# Designing a minibinder against an HPt domain-containing protein

The target is an HPt domain-containing protein from a Deltaproteobacteria bacterium.

Target sequence: MTTQKIKLDIIQISETLGFEFHEYLEVLDVFLDNTPAVIEDFKVRIKERNFQEASELCHLIKGGASSIGLDLISDVAHDIEKACKNGNSSIIPGLLEKLVELVQQLENQRKSVA

Starting binder sequence: SKEWLIEILEKLLERLLSQVKKKYEIEITDEIVEEFKEAIEDVLDFFAERLFGDPDTDTKELFDEAQEEFIEKIEEIAEEVNQ

Here is the predicted structure of the unmutated complex.
Amino acid sequence: MTTQKIKLDIIQISETLGFEFHEYLEVLDVFLDNTPAVIEDFKVRIKERNFQEASELCHLIKGGASSIGLDLISDVAHDIEKACKNGNSSIIPGLLEKLVELVQQLENQRKSVA
Amino acid sequence: SKEWLIEILEKLLERLLSQVKKKYEIEITDEIVEEFKEAIEDVLDFFAERLFGDPDTDTKELFDEAQEEFIEKIEEIAEEVNQ
């Protein structure tokens, strides 16, 4: 575990990971194109109280985010996954709000370089 | 759905392949292109089988394993070309 957090700065993340910036944008676009639908599916599962499938959806976001250096997003997805598995559903709305905010910040950055 | 994770991996593998091609200054022949394509397909198949077939899969670890396996495959191919 590192003690250092990487801010959601797509230029800095790409440099830290050794990507050429255009290469990073390609994988980032796959993540951004798909994650909103996964989050909406997550909300449906929570409404249905299907915490098993909700946990699995967060697991996918965690893995996808981690694979491309989006550690803040991966950490929040991990916390939501754990909350679903442990039955600690009272903290899920706050965590979900943070996840959505981080994805929005990322989308805003992506738009600023287009 | 989980298919977008396979798409992310494919792009990560293409990046790794580009790095190996630069490192070894590989002459591109039809045979070498086919070997690299087969390596990509093999690793994507491995990833998909684990991702879809094991509900307890740690997805981060699976990404790491797939990339490590791919690097081994393409570096072997690159070394054979440079003999």
């Amino acid at each position: 575990m590192t003690t250092q957090k990487i801010k959601l700065d797509i230029i800095q993340i790409s440099e830290t990971l050794g990507f050429e910036f255009h290469e990073y944008l390609e994988v980032l676009d796959v993540f951004l194109d798909n994650t909103p639908a996964v989050i909406e599916d997550f909300k449906v599962r929570i409404k249905e109280r299907n915490f098993q499938e909700a946990s699995e959806l967060c697991h996918l976001i965690k893995g996808g985010a981690s694979s491309i250096g989006l550690d803040l997003i991966s950490d929040v997805a991990h916390d939501i996954e754990k909350a679903c598995k442990n039955g600690n559903s009272s903290i899920i709305p706050g965590l979900l709000e943070k996840l959505v905010e981080l994805v929005q910040q990322l989308e805003n950055q992506r738009k600023s370089v287009a | 759905s989980k298919e977008w994770l396979i798409e992310i991996l494919e792009k990560l593998l293409e990046r790794l392949l580009s790095q190996v091609k630069k490192k070894y200054e590989i002459e591109i022949t039809d045979e070498i292109v086919e070997e690299f394509k087969e390596a990509i397909e093999d690793v994507l198949d491995f990833f998909a089988e684990r991702l879809f077939g094991d509900p307890d899969t740690d997805t981060k670890e699976l990404f790491d394993e797939a990339q490590e396996e791919f690097i081994e495959k393409i570096e072997e191919i690159a070394e054979e070309v440079n003999q």

All structures and binding outcomes here are predicted by computation rather than measured.

## Helix 1 and neighbouring contacts

Design 1 has phenylalanine in place of Lys2, leucine in place of Lys11 and serine in place of Arg15. In the starting binder, which serves as the reference, Lys2 touches target Leu60, and Lys11 lies against target Glu26, Val27 and Val30. Arg15 rests on target Phe19 and hydrogen-bonds to the target backbone at Leu17 and Gly18. Our calculations indicate that the substitutions strongly disfavor complex formation. Leu11 loses target Glu26, and Ser15 trades the backbone bonds for one to target Glu23. The reach of the long, basic side chains may matter here.

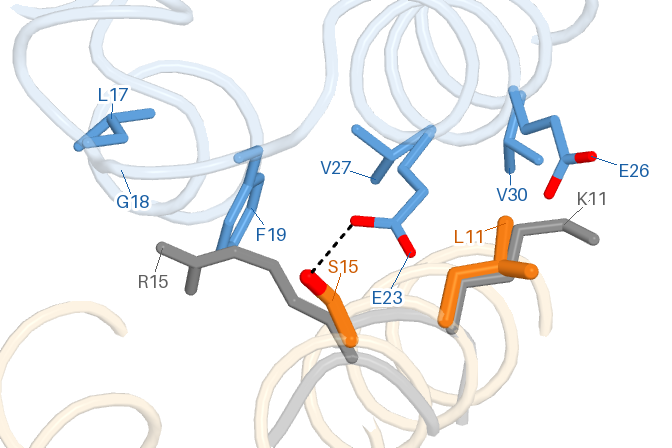
Leucine in place of Lys11 and serine in place of Arg15, with old side chains gray, new ones orange and target residues, including Phe19, Glu23 and Glu26, blue. The close-ups each come from a single predicted structure, whose polar contacts are dashed; only those that persist from model to model count as bonds in the text.

Design 2 puts asparagine in place of Leu12 and phenylalanine in place of Arg15, both of which contact target Phe19. The predicted affinity trails that of the reference by a wide margin. No reliable bound arrangement emerges, possibly because a hydrophobic contact and a hydrogen-bond donor disappear together.

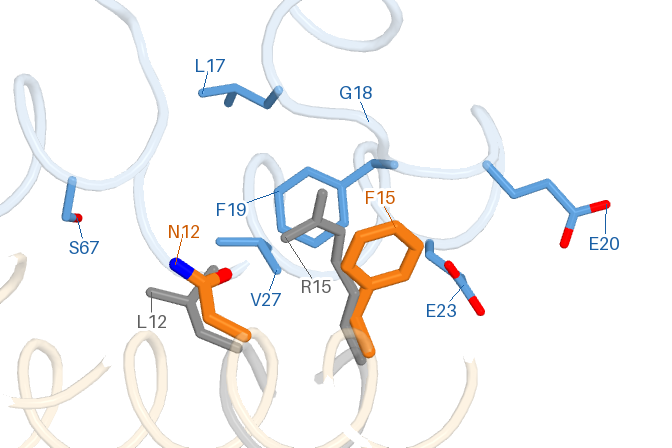
Asparagine in place of Leu12 and phenylalanine in place of Arg15, near target Leu17, Gly18 and Phe19.

Design 3 has tyrosine in place of Ile8, which touches target Val30, and leucine in place of Phe63, which sits in helix 3 against target Gly63 and Ser67. With these in place, the binder is predicted to fall far short of the reference. Tyr8 reaches target Val27, Gly64 and Ile68, but the binder shifts: its Trp4 and Leu5 leave target Leu60, and Leu63 makes only faint contact. The added contacts seem to come at the expense of existing ones.

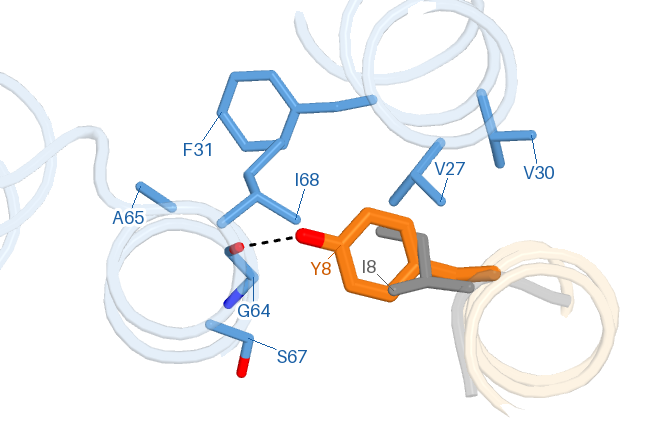
Tyrosine in place of Ile8, among target Val27, Val30, Gly64 and Ile68.

Design 4 carries phenylalanine in place of Glu7 and asparagine in place of Lys11. Both original residues meet target Val30, and Lys11 also reaches target Glu26 and Val27. The pair likely disfavors complex formation heavily. The binder cannot be placed with confidence, though losing a long, positive side chain beside target Glu26 could contribute.

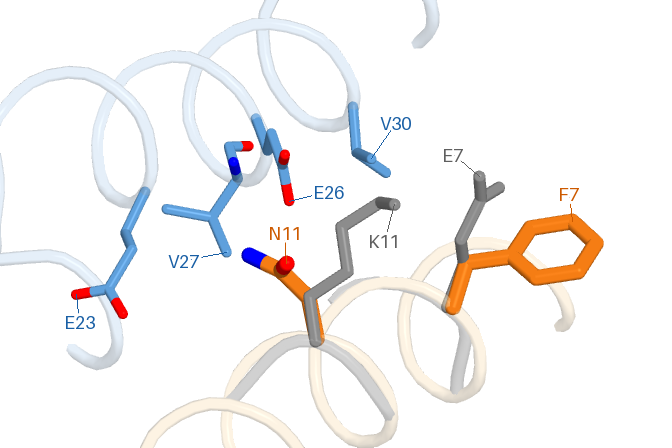
Phenylalanine in place of Glu7 and asparagine in place of Lys11, overlaid on the reference pose near target Glu26, Val27 and Val30.

## The binder loop and its flanking helices

Design 5 has phenylalanine in place of Leu5, tyrosine in place of Asp58 and glutamine in place of Lys60. Leu5 contacts target Leu60, the loop residue Asp58 grazes target His59, and Lys60 meets target Ser66. Our calculations indicate that this set strongly disfavors complex formation. The modelled complex is too uncertain to show which substitution is responsible.

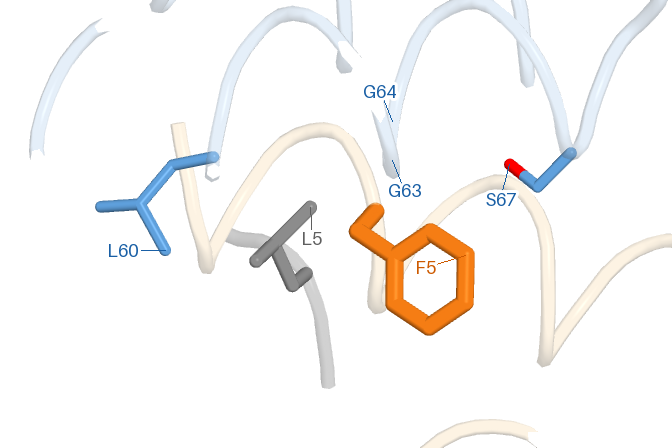
Phenylalanine in place of Leu5, overlaid on the reference pose near target Leu60 and Gly64.

Design 6 puts lysine in place of Glu14, a helix 1 residue with no consistent target contact, and isoleucine in place of Thr57, whose backbone hydrogen-bonds to target His59. The predicted affinity exceeds that of the reference, so this design becomes the reference and both substitutions carry forward.

Lys14 still has no regular partner, and Ile57 keeps the backbone bond. Elsewhere, the backbone of binder Asp56 bonds to target His59, Trp4 gains target Val30 and Leu12 gains target Ser67, while Thr59 gives up some contacts. The substituted residues' own contacts do not explain the gain, which may be indirect.

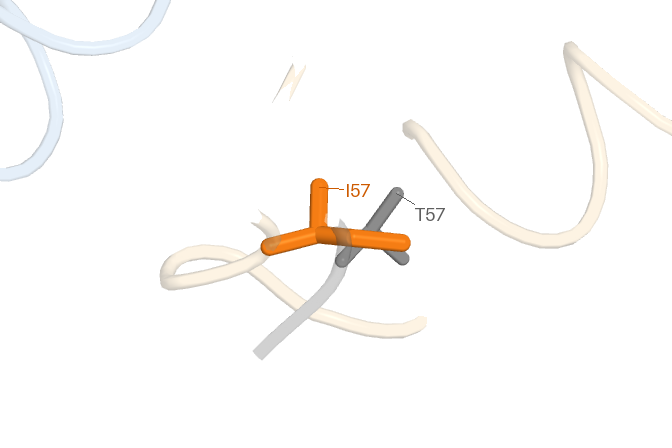
Isoleucine in place of Thr57, with no target residue close enough to be drawn.

Design 7 has lysine in place of Arg15, which leans on target Phe19, and tryptophan in place of Asp58, which now forms a salt bridge with target Lys62. With both in place, the binder is predicted to underperform the reference greatly. Lys15 pairs with target Glu23, but Trp58 finds no lasting contact, and binder Asp56 and Thr59 lose bonds to target His59. The new salt bridge apparently cannot offset a loosened loop.

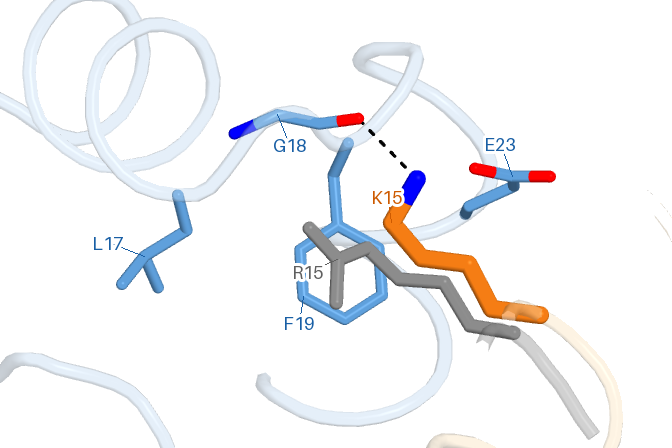
Lysine in place of Arg15, beside target Phe19 and Glu23.

Design 8 carries leucine in place of Ile57, whose backbone bonds to target His59, and tyrosine in place of Phe63, which covers target Gly63 and Ser67. The pair likely disfavors complex formation severely. No dependable pose results. One possibility is that the added hydroxyl fits poorly where the ring meets the target helix.

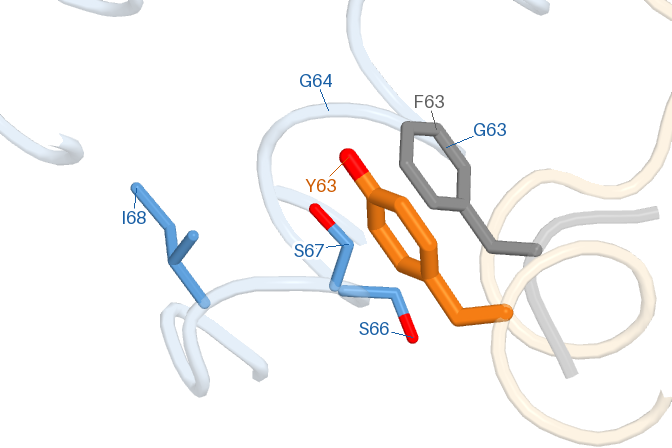
Tyrosine in place of Phe63, overlaid on the reference pose near target Gly63 and Ser67.

## Hydrophobic contacts around target Phe19, Leu60 and Gly63

Design 9 has glutamate in place of Lys2, next to target Leu60, and valine in place of Leu12, which spans target Phe19 and Ser67. The computed affinity trails far behind that of the reference. Glu2 keeps its contact, but Val12 only brushes target Phe19 and Val27, and the binder loop loses polar contacts. Valine may be too short for this gap, although the charge reversal could also matter.

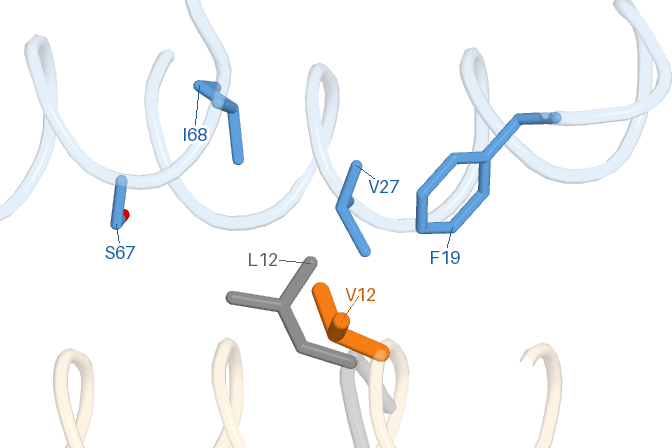
Valine in place of Leu12, near target Phe19, Val27 and Ser67.

Design 10 puts alanine in place of Leu5, glutamate in place of Leu12 and valine in place of Phe63. Together the original residues cover target Leu60, Phe19, Gly63 and Ser67. With these substitutions, the binder is expected to perform far below the reference. Its position is unresolved. Shrinking nonpolar side chains while bringing a charge beside target Phe19 plausibly undermines the hydrophobic face.

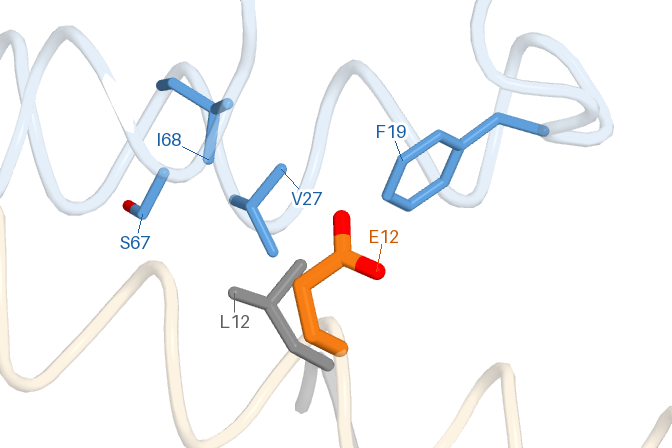
Glutamate in place of Leu12, overlaid on the reference pose near target Phe19, Val27 and Ile68.

Design 11 has asparagine in place of both Gln19, which skims target Gly18, and Phe63, which lies over target Gly63 and Ser67. Our calculations indicate that the pair strongly disfavors complex formation. They yield no trustworthy complex, but a small amide is probably a poor substitute for a broad nonpolar ring.

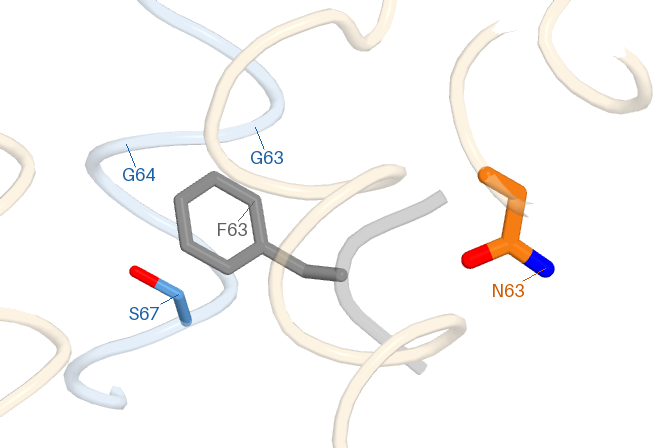
Asparagine in place of Phe63, overlaid on the reference pose near target Gly63, Gly64 and Ser67.

Design 12 carries valine in place of Leu5, beside target Leu60, and tryptophan in place of Phe63, over target Gly63 and Ser67. These likely impair complex formation greatly. Val5 holds its contact, whereas Trp63 retains only target Ser67. The larger ring may not settle onto the flat surface that glycine leaves exposed.

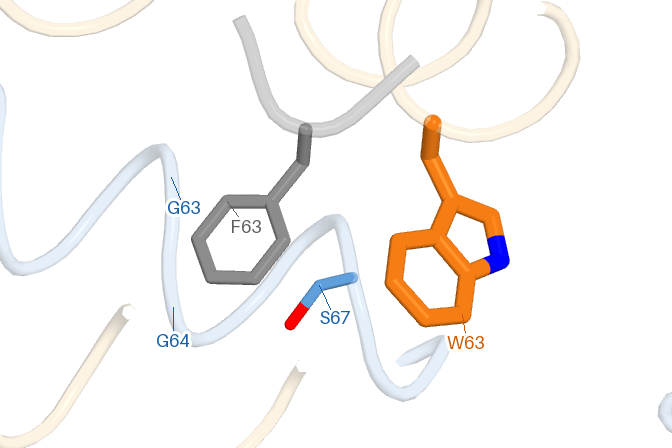
Tryptophan in place of Phe63, beside target Gly63, Gly64 and Ser67.

Design 13 has valine in place of Leu5, aspartate in place of Glu7 and leucine in place of Phe63. Leu5 meets target Leu60, Glu7 target Val30, and Phe63 target Gly63 and Ser67. The predicted affinity is far below that of the reference. Each new side chain scarcely reaches its partners, suggesting that the smaller residues leave the interface loose.

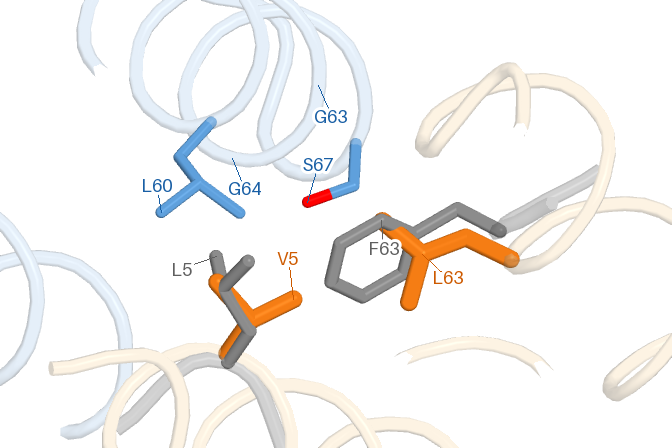
Leucine in place of Phe63 and valine in place of Leu5, near target Leu60, Gly63 and Ser67.

Design 14 puts methionine in place of Leu5, alanine in place of Ile57 and isoleucine in place of Phe63. The originals line the target helix at His59, Leu60, Gly63 and Ser67. With these in place, the binder is predicted to underperform the reference. Met5 adds target Gly64 and Ala57 keeps the backbone bond, but Ile63 misses target Gly63, and binder Asp56 loses its salt bridge to target Lys85. Those losses may outweigh methionine's extra reach.

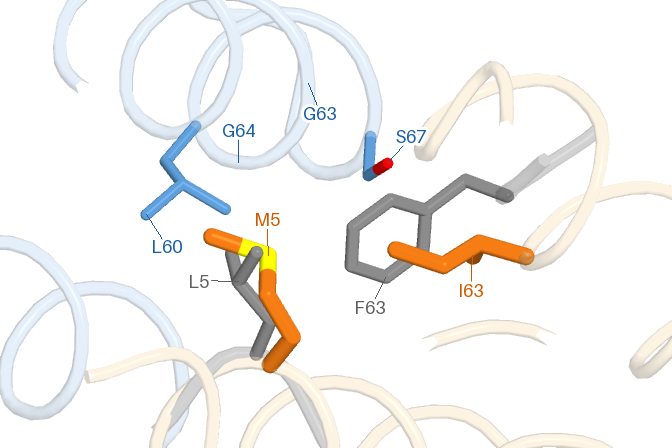
Isoleucine in place of Phe63 and methionine in place of Leu5, near target Leu60, Gly64 and Ser67.

Design 15 has phenylalanine in place of Trp4, valine in place of Arg15 and glutamine in place of Ile57. Trp4 nestles among target Val30, Phe31, Asn34 and Leu60, while Arg15 meets target Phe19 and Ile57 bonds to target His59. Our calculations indicate that the set disfavors complex formation. Val15 and Gln57 keep those partners. Phe4 gains target Val38 but loses target Val30 and Phe31, so the smaller ring may underfill the site.

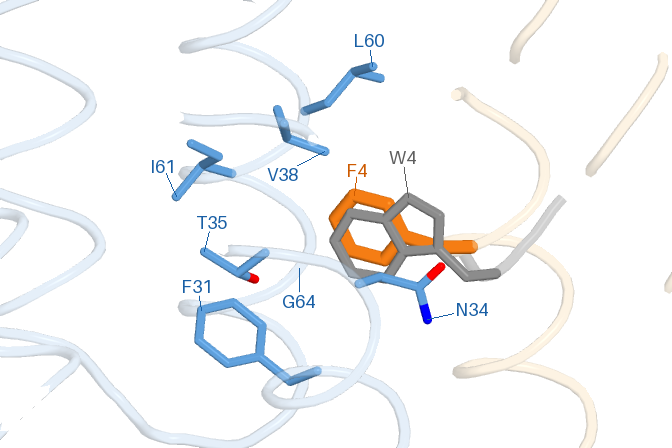
Phenylalanine in place of Trp4, among target Phe31, Asn34, Val38 and Leu60.

## Along the target helix bearing His59

Design 16 carries lysine in place of Pro55, tryptophan in place of Asp56 and aspartate in place of Ile57. Pro55 touches target Glu56, the other two bond to target His59 through their backbones, and Asp56 also pairs with target Lys85. The substitutions likely disfavor complex formation strongly. No clear binding mode appears, perhaps because the loop loses both proline's rigidity and a salt bridge.

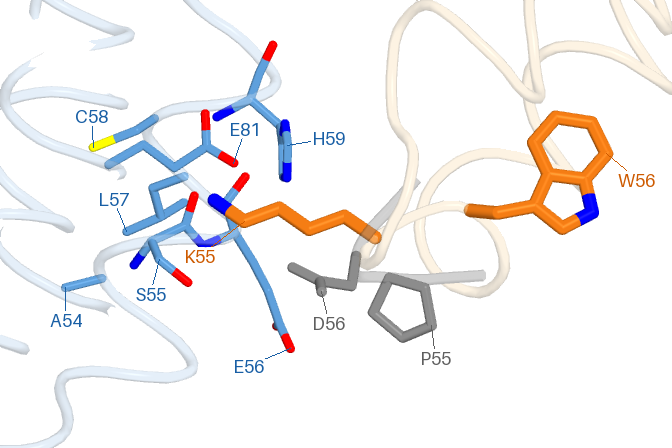
Tryptophan in place of Asp56 and lysine in place of Pro55, overlaid on the reference pose near target Glu56 and His59.

Design 17 has histidine in place of Leu12, between target Phe19 and Ser67, and arginine in place of Lys60, against target Lys62 and Ser66. The modelled affinity trails that of the reference. His12 hydrogen-bonds to the backbone of target Ser67 and Arg60 bonds to target Ser66, yet Leu5 leaves target Leu60 and Asp58 loses its salt bridge. The new bonds may not repay the cost of burying polar groups.

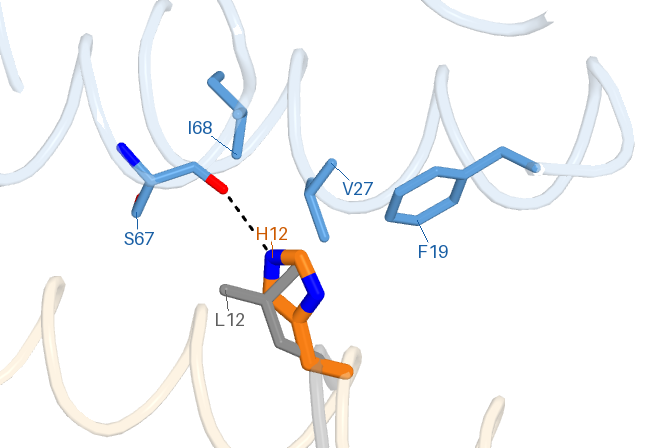
Histidine in place of Leu12, near target Phe19, Val27 and Ser67.

Design 18 puts asparagine in place of Gln19, in marginal contact with target Gly18, and leucine in place of Asp58, the partner of target Lys62. With both in place, the binder is predicted to lag far behind the reference. Its placement is uncertain, but leucine cannot form the salt bridge, which may explain part of the drop.

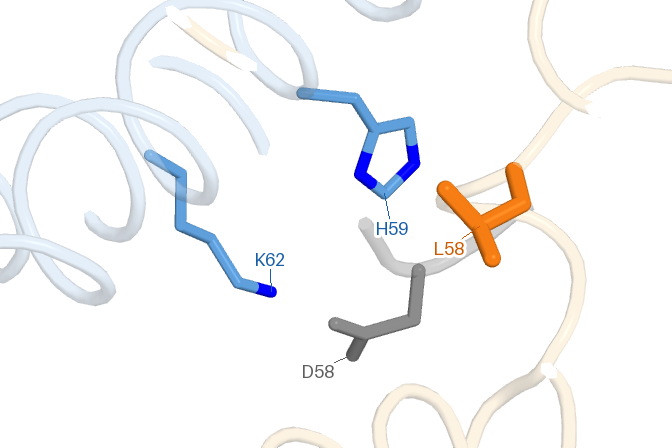
Leucine in place of Asp58, overlaid on the reference pose near target His59 and Lys62.

Design 19 has tryptophan in place of Phe46, isoleucine in place of Thr59 and tyrosine in place of Phe70. The phenylalanines, in helices 2 and 3, make no persistent target contact. Thr59, in helix 3, touches target His59 and bonds to the target backbone there and at Gly63. Our calculations indicate that the set favors complex formation, and it becomes the reference.

Ile59 lies against target His59, Leu60 and Gly63, and binder Ile8 and Leu12 gain target Val27. Nonpolar packing may suit this spot better than threonine's hydrogen bonds. Trp46 and Tyr70 have no regular target partner but could act through the binder's fold, so no single substitution can take the credit.

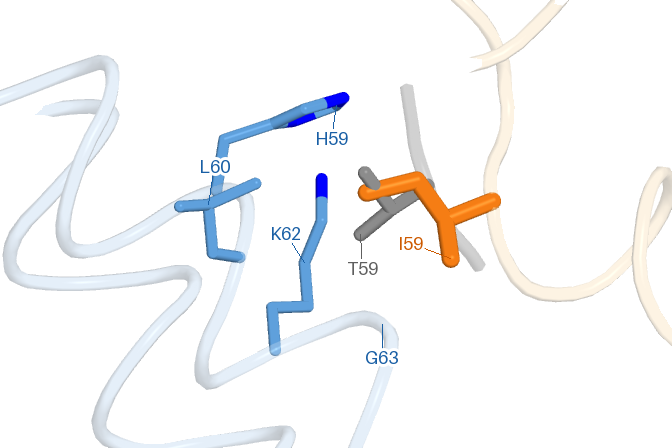
Isoleucine in place of Thr59, against target His59, Leu60 and Gly63.

## The whole interface

Design 19, which includes the substitutions of design 6, is predicted to be the best overall: SKEWLIEILEKLLKRLLSQVKKKYEIEITDEIVEEFKEAIEDVLDWFAERLFGDPDIDIKELFDEAQEEYIEKIEEIAEEVNQ

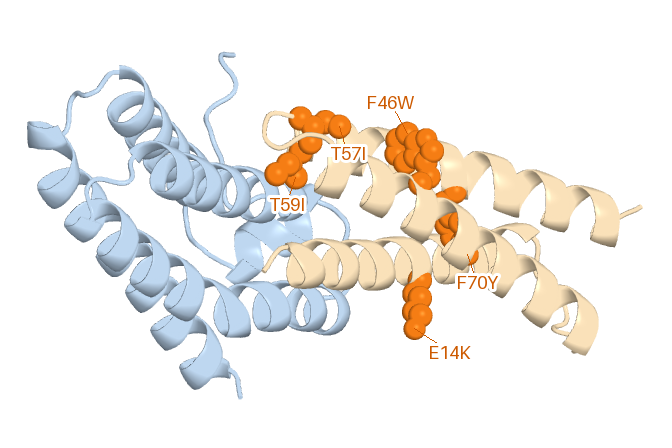
The final complex, with the target pale blue, the binder pale orange and side chains that differ from the start shown as orange spheres.

The predictions favor a hydrophobic face on binder helix 1: a large aromatic at position 4 for target Phe31, Val38 and Leu60, leucine at 5 for target Leu60, and isoleucine at 8 and leucine at 12 for target Val30, Val27 and Phe19. Long, basic Lys11 and Arg15 border this face near target Glu26 and Glu23. Along the target's His59 helix, they favor a loop that keeps its backbone bond at position 57, phenylalanine at 63 and, in the combinations tried, isoleucine at 57 and 59.

Because substitutions always come in groups here, each preference is an inference. The predictions argue against shortening the hydrophobic side chains, making position 12 polar, placing a bulky ring at 8, replacing Arg15 or Phe63, or exchanging the loop's aspartates for large nonpolar or aromatic residues.